A two-helix minibinder against bacterial GrpE

The starting design is a 66-residue minibinder of two helices joined by a loop, modelled against a helical surface of the bacterial protein GrpE.

Target sequence: MIKKEKKSKETVQVSNTDELVRVKAQMLRALADYDNLQKRVEKDRSRIEQMALVRVVEKLIPAVDMFLKANEHVKDDGLSLAVNSLLNVLKNEGIVMIQPKEGDGFDENQHEAVEAILDDEKDGLIKEMTMSGWKLNDDYIIRPAKVRVYRKEN

Starting design: SSSDDDDISILILIARLREILRRALIALERRGDPGLREIVREIRRVLDDLIEFAEEIMERMRRRRR

Structure prediction before any mutation:
């Protein structure tokens, strides 16, 4: 008897509360949809800009590779200034070389092993870089650095 | 617009890179060193590629304004 009346009042009260909860849920869903749309728009714009910048770098890489090799041999001040100017402009855009040193750990995301050298004590370490890599910020590897690595004998 | 600002930024970058390469090309050509012919040729190719990309970007900007 008492339980039925209490249940009947709670059903009416719960019905009004359910409507309020449903309306709040609709509002929260709309806000989440708006936020997700905003994030998608920003990600798409950032991706388009990143692609254009990567295309610029890809056109430059063969010339920079030649500059670096020629600079070691010719030692021309004008060439060195041009290389440094290009590297500085690229750095300001977030584009930097990947240049691991002897003793650094091999990282398959940033490095490509082109030769393995047997050494049980230095397994997994880089012996030397044979070609520089390039990355945009910490997000995107344009080209991994090519390296010789130490590997233990099986 | 935001898209136009992004394209303008890339065009400015391309112009800056081309200026650096153009100055290097002039300096290298004045040396007349046969050992530098390959670098000179590559710089000319890159200058042309950068112009072509800049033209692509400018065409995209024109289409957005229509």
């Amino acid at each position: 008897m008492i339980k039925k009346e209490k249940k009947s009042k709670e059903t009416v009260q719960v019905s009004n509360t359910d409507e309020l909860v449903r309306v709040k849920a609709q509002m929260l869903r709309a806000l989440a949809d708006y936020d997700n749309l905003q994030k998608r728009v920003e990600k798409d714009r950032s991706r388009i800009e990143q692609m254009a910048l990567v295309r610029v770098v890809e056109k430059l890489i063969p010339a920079v590779d030649m500059f670096l090799k020629a600079n070691e041999h010719v030692k021309d001040d004008g060439l060195s200034l041009a290389v440094n100017s290009l590297l500085n402009v690229l750095k300001n855009e977030g584009i930097v070389m990947i240049q691991p040193k002897e003793g650094d750990g091999f990282d398959e995301n940033q490095h490509e092993a082109v030769e393995a050298i047997l050494d049980d004590e230095k397994d997994g370490l880089i012996k030397e870089m044979t070609m520089s890599g390039w990355k945009l910020n910490d997000d995107y590897i344009i080209r991994p650095a090519k390296v010789r690595v130490y590997r233990k004998e099986n | 617009s935001s898209s136009d600002d992004d394209d303008i930024s890339i065009l400015i970058l391309i112009a800056r890179l081309r200026e650096i390469l153009r100055r290097a090309l002039i300096a290298l050509e004045r040396r007349g060193d046969p050992g530098l012919r390959e670098i000179v040729r590559e710089i000319r190719r890159v200058l042309d590629d950068l112009i072509e990309f800049a033209e692509e970007i400018m065409e995209r900007m024109r289409r957005r304004r229509r």

Along the binder's first helix, Ile10, Ile14, Leu17, Ile20 and Leu21 lie against a nonpolar stretch of the target that includes Leu53, Val56, Leu60, Phe67 and Leu86. From the second helix, Ile39 and Ile43 also meet target Phe67. Binder Asp6, Arg31 and Glu56 form salt bridges with target Arg45, Asp76 and Arg55, respectively.

All structures and binding changes here come from a computer model that evaluates predicted interfaces, and none is measured. Each trial makes substitutions in the baseline, the best design up to that point, and is compared with it.

Trial 1, I10M, leaves predicted binding essentially unchanged. Methionine rests against target Ala52 and Leu53, just as isoleucine does. This spot on the first helix seems to accept either a branched or a flexible nonpolar side chain. The baseline keeps Ile10.

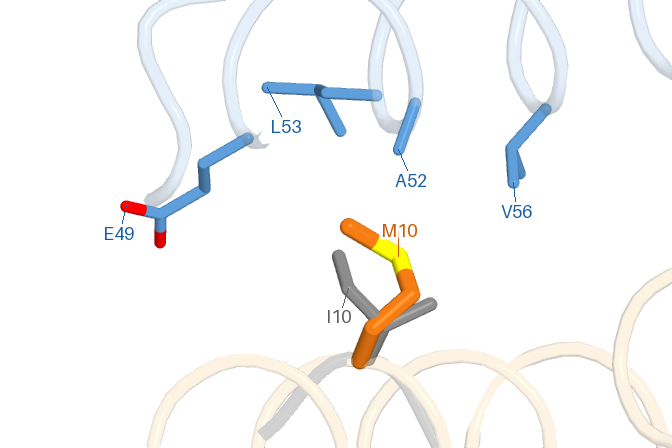
I10M near target Ala52 and Leu53, with the old side chain in gray, the new one in orange and target residues in blue. The close-ups each come from a single predicted structure, whose polar contacts are dashed; the text follows the consensus of the predictions, so the two can differ.

Trial 2, L21W, brings a large predicted loss. Binder Leu21 sits against target Phe67 and Leu86, whereas the tryptophan variant cannot be placed reliably on the target. Both side chains are hydrophobic, so the likely difficulty is fitting a rigid double ring into space that suits a leucine.

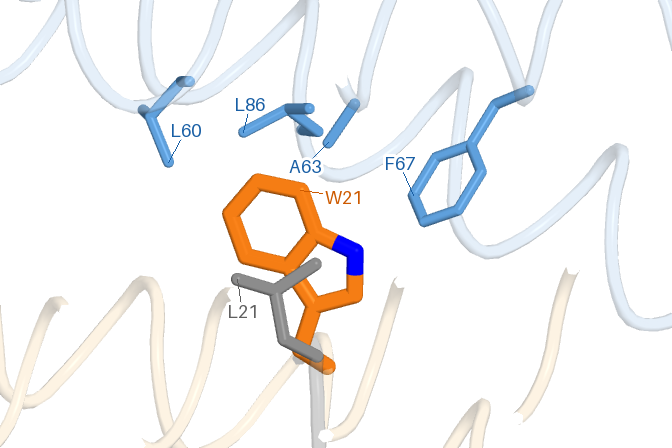
L21W with target Leu60, Ala63, Phe67 and Leu86.

In trial 3, I14W+V46I+L50M comes out far behind in the prediction. In the baseline, binder Ile14 touches target Val56, while binder Val46 and Leu50 only graze the area around target Lys59 and Leu60. The variant has no dependable bound structure. Added bulk may crowd the interface, but no single substitution can be blamed.

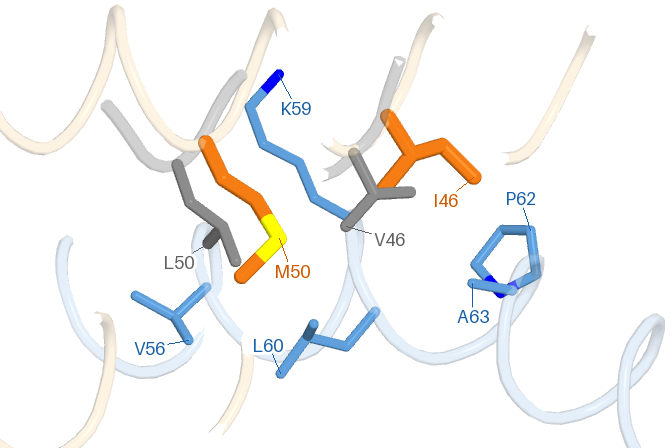
V46I and L50M near target Val56, Lys59, Leu60 and Ala63.

Trial 4, L13Q+R16S+R45K, is computed to be strongly unfavorable. Binder Leu13 and Arg16 originally lean on target Glu93 and Val89, and the binder's own Arg45 makes little contact. The model finds no convincing arrangement for the variant. Losing nonpolar surface from the first helix, including the carbon stem of the arginine, is one possible cause.

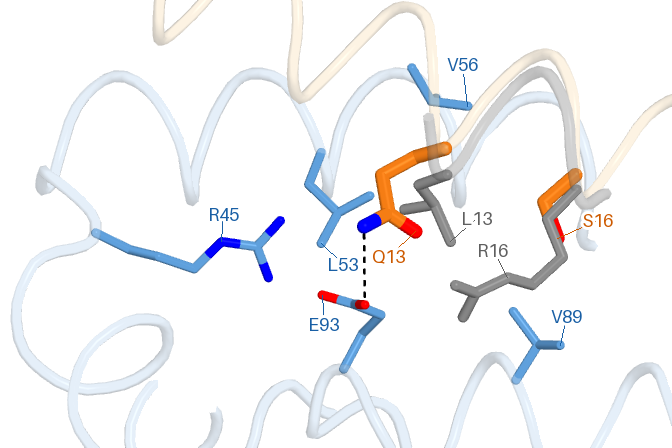
L13Q and R16S near target Leu53, Val89 and Glu93.

For trial 5, R16I+E42W+D49W, the predicted loss is large. Binder Trp42 keeps the glutamate's contacts with target Pro62, Ala63 and Met66, and binder Trp49 reaches beyond target Lys59 to Arg55 and Val56. However, binder Ile16 hardly reaches target Val89, and binder Ile14, Leu17 and Phe53 lose contact with target Val56, Val89 and Lys59, respectively. New contacts at one position can evidently come with losses at others.

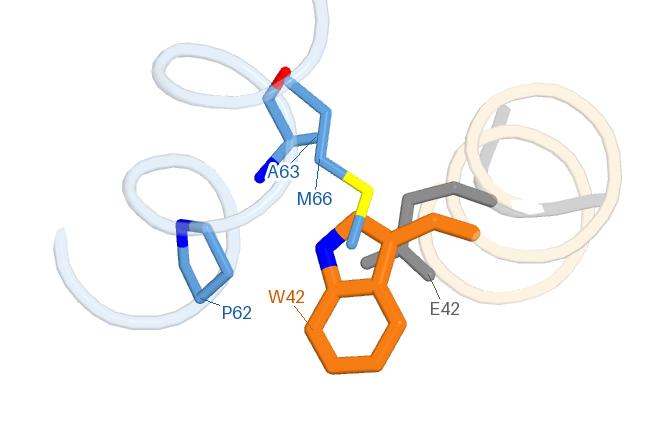
E42W with target Pro62, Ala63 and Met66.

Trial 6, L50K, falls far behind in the prediction. Binder Leu50 only brushes target Val56, Lys59 and Leu60, yet with lysine there the binding geometry becomes uncertain. A positive charge is plausibly unwelcome beside nonpolar residues and another lysine. Leucine may also help hold the binder's own helices together.

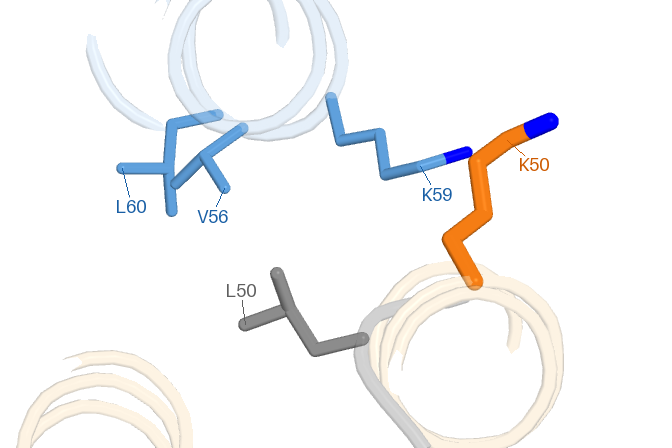
L50K, with the variant laid onto the earlier design's pose, near target Val56, Lys59 and Leu60.

Trial 7, L36Y, gives a predicted loss. In the binder's loop, both leucine and tyrosine touch target Val74, so the contacts do not explain the difference. The smaller aliphatic side chain may simply suit the turn better.

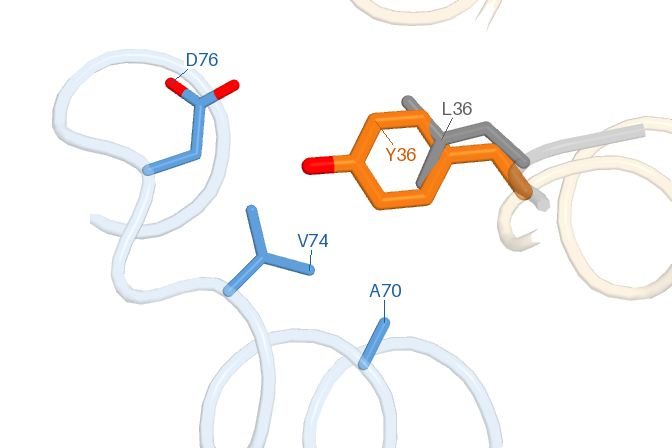
L36Y with target Ala70, Val74 and Asp76.

With I10K+L17I+E38L, trial 8 is computed to be much worse, and its placement on the target is unreliable. The changes put a charge where binder Ile10 meets target Ala52 and Leu53, alter the branching where binder Leu17 meets target Leu60 and Val89, and remove a charge beside target Met66. Any of these could contribute.

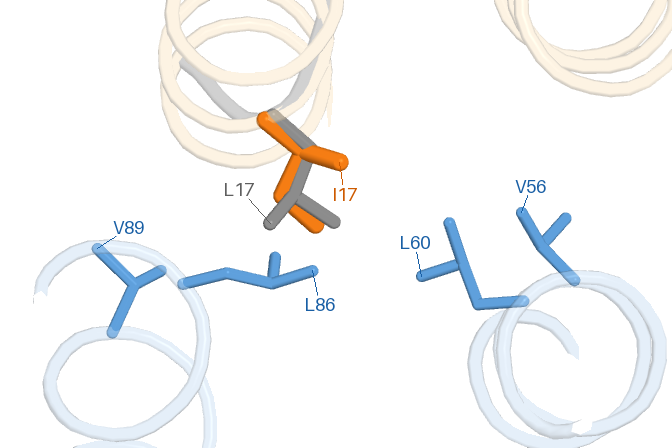
L17I among target Val56, Leu60, Leu86 and Val89.

Trial 9, L21V+E42Q+L50F, produces a large predicted loss. Binder Val21 still meets target Phe67 and Leu86, and binder Phe50 presses more closely than leucine on target Val56, Lys59 and Leu60. Binder Gln42 keeps target Met66 but loses Pro62 and Ala63. Elsewhere, binder Leu13, Ala27 and Leu28 gain contacts, while Ile10 leaves target Ala52 and Leu53, and Ile20 leaves target Ala82. This pattern suggests that the binder has shifted into a poorer fit.

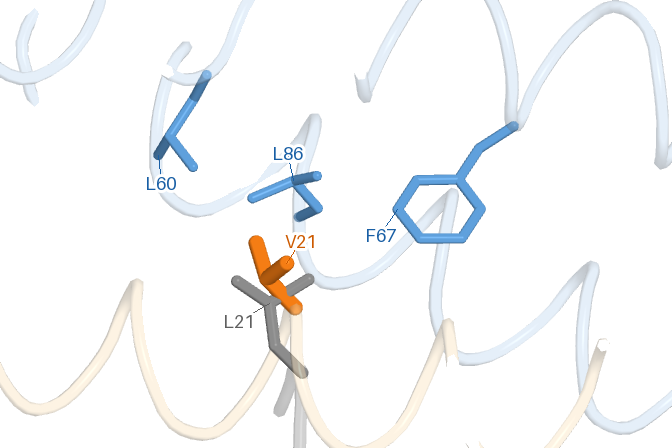
L21V with target Leu60, Phe67 and Leu86.

Trial 10, F53L, comes out about level in the prediction. On the binder's second helix, leucine retains the phenylalanine's contacts with target Arg55 and Val56 and gives up Ala52 and Lys59. The ring's extra reach appears dispensable. After all these trials, the starting design is still the baseline.

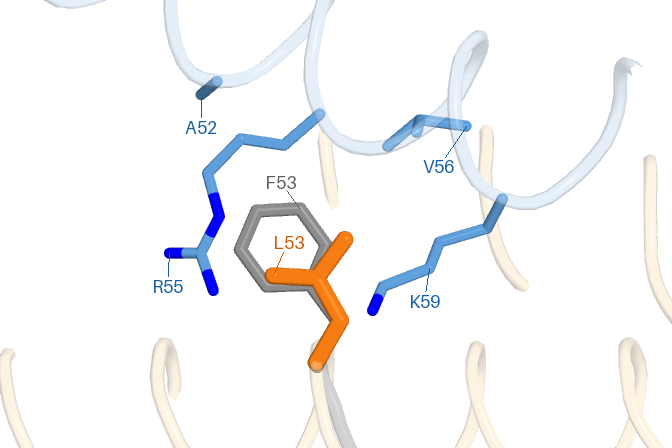
F53L with target Ala52, Arg55, Val56 and Lys59.

Trial 11, I39L, yields a predicted gain. Binder Ile39 touches target Phe67, and leucine keeps that contact while adding target Met66. The two side chains are the same size, but leucine branches farther from the backbone, which probably lets it cover this nonpolar patch better. It also tends to favor a helix. I39L is carried into the baseline.

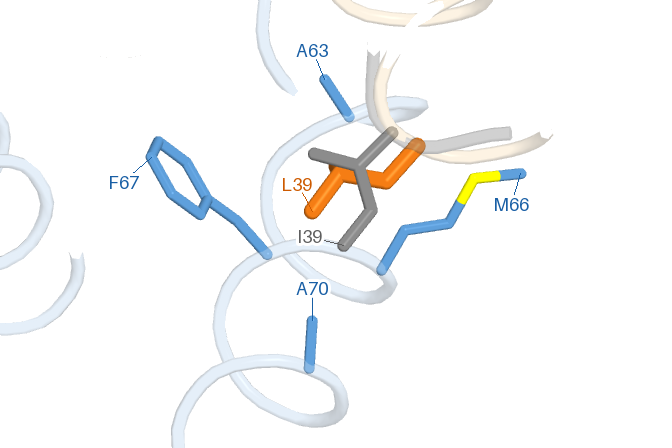
I39L with target Ala63, Met66, Phe67 and Ala70.

Trial 12, I14N, is computed to be highly unfavorable. In the new baseline, binder Ile14 only skims target Val56, but the asparagine variant has no trustworthy bound structure. A polar amide may be poorly satisfied in these nonpolar surroundings, and asparagine is a weak helix former. As at binder position 50, a light contact does not mean that a residue is free to change.

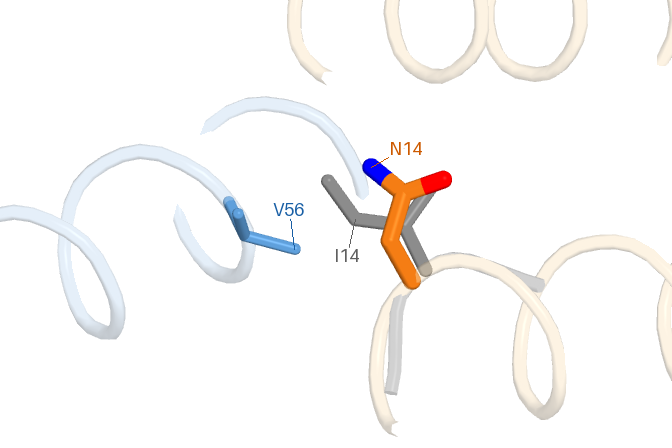
I14N beside target Val56.

In trial 13, S1A+D49N+E56Y ends up far behind in the prediction, and the model cannot settle where it sits. Binder Ser1 has only a faint contact with target Arg45. The other substitutions remove negative charges beside positive ones: binder Asp49 lies against target Lys59, and binder Glu56 pairs with target Arg55. Weaker charge complementarity is a reasonable guess, though the effects are not separated.

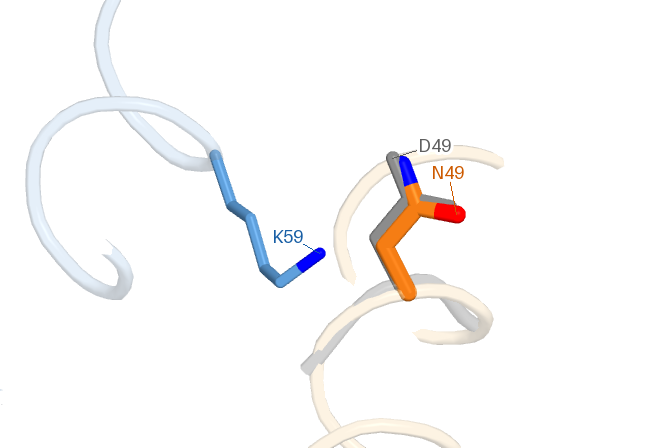
D49N beside target Lys59.

Trial 14, D6S, makes no appreciable predicted difference. Binder Asp6 forms a salt bridge with target Arg45 but also lies near the like charge of target Glu49. Serine hydrogen-bonds to that arginine instead, so weaker attraction and relieved repulsion may roughly cancel. The baseline keeps Asp6.

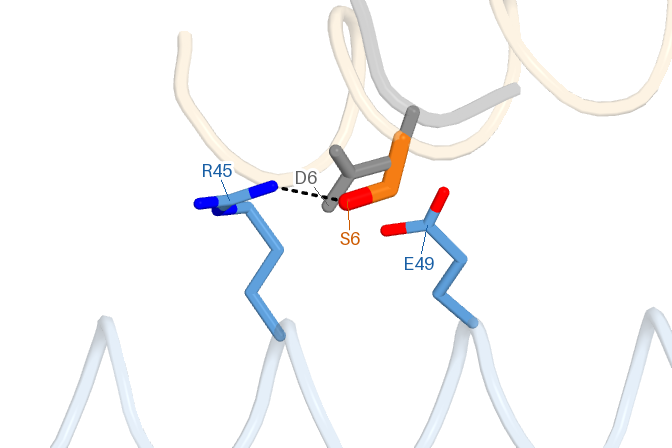
D6S with target Arg45 and Glu49.

Trial 15, D6A+I10M+R23F, comes out ahead in the prediction. Binder Ala6 gives up the salt bridge and rests against target Glu49 without repelling it, and binder Met10 keeps target Ala52 and Leu53. Where binder Arg23 had no lasting contact, phenylalanine now lies on target Leu81 and Ala82. Binder Leu50 loses a contact with target Lys59. Since I10M and D6S were each neutral earlier, the new nonpolar contact at position 23 is an attractive explanation, but neither R23F nor D6A is tested alone. All three substitutions join I39L in the baseline.

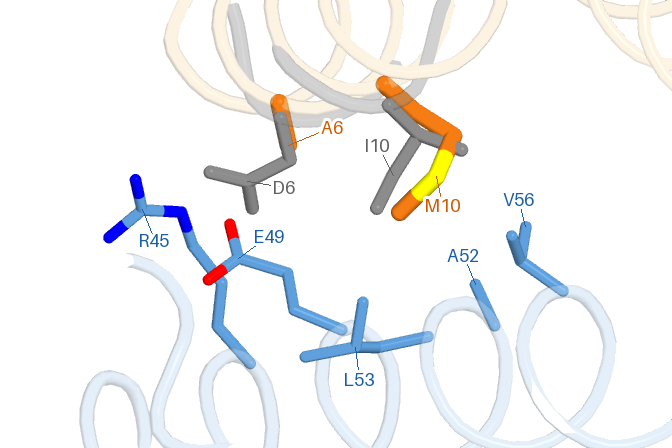
I10M and D6A near target Arg45, Glu49, Ala52 and Leu53.

Trial 16, I20F+A27W+I43Y, leads to a large predicted loss. In the baseline, binder Ile20 nestles among target Ala82, Ser85, Leu86 and Val89, binder Ala27 just reaches target Leu79, and binder Ile43 meets target Phe67. The variant has no reliable placement, perhaps because these closely fitted surfaces lack room for the added rings.

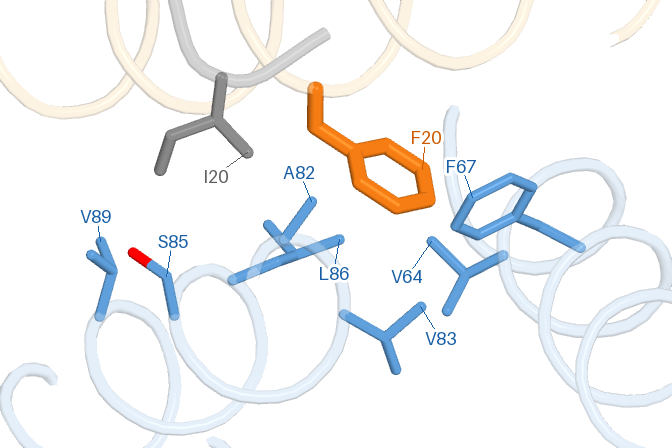
I20F near target Ala82, Ser85, Leu86 and Val89.

For trial 17, L28I+E38D+D49S, computed binding stays about the same. Binder Ile28 keeps target Leu79 and binder Ser49 keeps target Lys59, while the shortened Asp38 nearly loses target Met66. Binder Arg16, Leu21 and Ala27 pick up contacts with target Val89, Phe67 and Gly78, respectively. Small gains and losses may balance, and a negative charge at binder position 49 appears unnecessary in this combination. The baseline is unchanged.

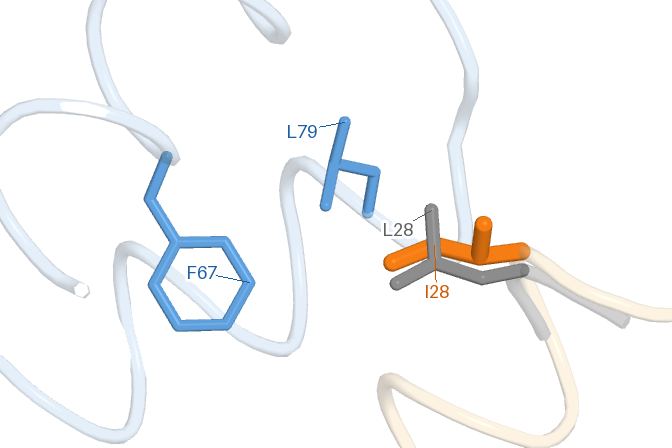
L28I with target Phe67 and Leu79.

Trial 18, E42I, is roughly neutral in the prediction and is not adopted. Isoleucine touches target Pro62, Ala63 and Met66, as the binder's glutamate does. The glutamate probably serves here through its carbon chain more than its charge.

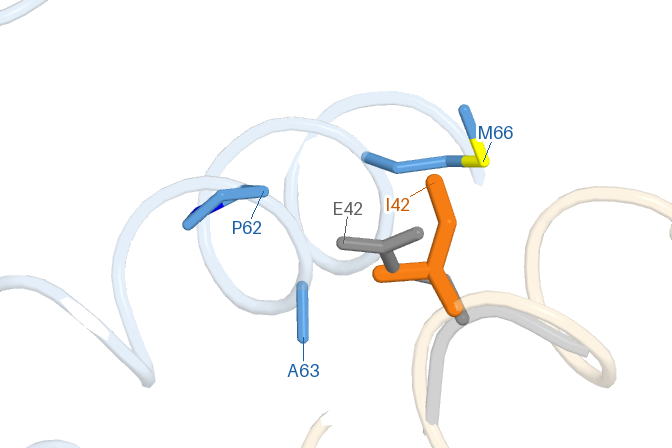
E42I with target Pro62, Ala63 and Met66.

Trial 19, E56Q, results in a large predicted loss. Binder Glu56 forms a salt bridge with target Arg55, whereas glutamine holds no persistent contact with the target. Because the two side chains are so similar in shape, the missing charge is the likely cause. This also fits trial 13, where tyrosine replaced the same glutamate.

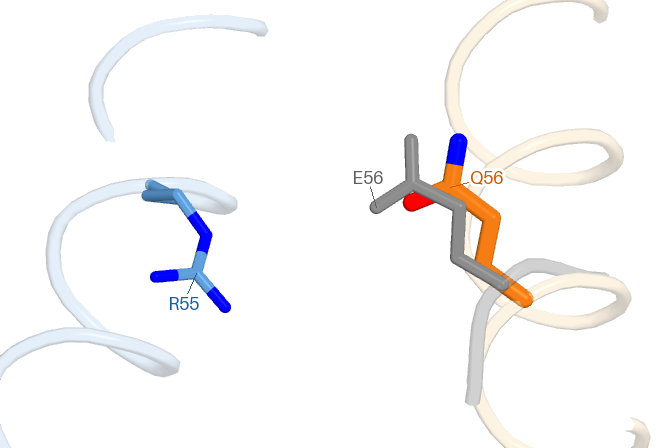
E56Q beside target Arg55.

The best design overall is the one from trial 15, carrying D6A+I10M+R23F+I39L. It comes out ahead of the starting design in the prediction, and its interface is modelled with confidence.

Final design: SSSDDADISMLILIARLREILRFALIALERRGDPGLRELVREIRRVLDDLIEFAEEIMERMRRRRR

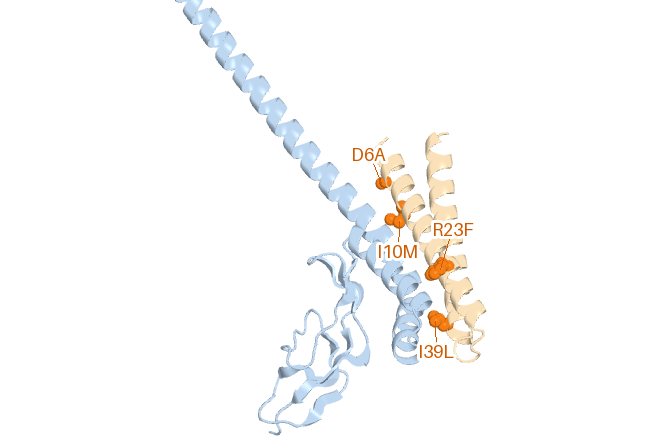
The whole final complex, with the target in pale blue, the binder in pale orange and side chains that differ from the start as orange spheres.

Against this target, the predictions favor a long nonpolar face built mostly from medium-sized aliphatic side chains. Binder Leu17 and Ile20 cover target Leu60, Leu86 and Val89, and Ile43 meets target Phe67, although these binder positions were changed only in combinations. Leucine is preferred to isoleucine at binder position 39, against target Met66 and Phe67, and is the best residue tried at positions 21, 36 and 50. Binder position 14 favors its isoleucine despite little direct contact. The best design also pairs Phe23, on target Leu81 and Ala82, with an uncharged residue at position 6, beside target Glu49.

Among the charges, the predictions favor keeping binder Glu56 opposite target Arg55. The salt bridge from binder Arg31 to target Asp76 is present in the final design but untested. There is latitude at binder positions 10 (isoleucine or methionine), 42 (glutamate or isoleucine) and 53 (phenylalanine or leucine). The predictions argue against large rings at binder positions 21 and 36, polar or charged replacements at 14 and 50, a neutral residue at 56, and adding several bulky side chains to the interface at once.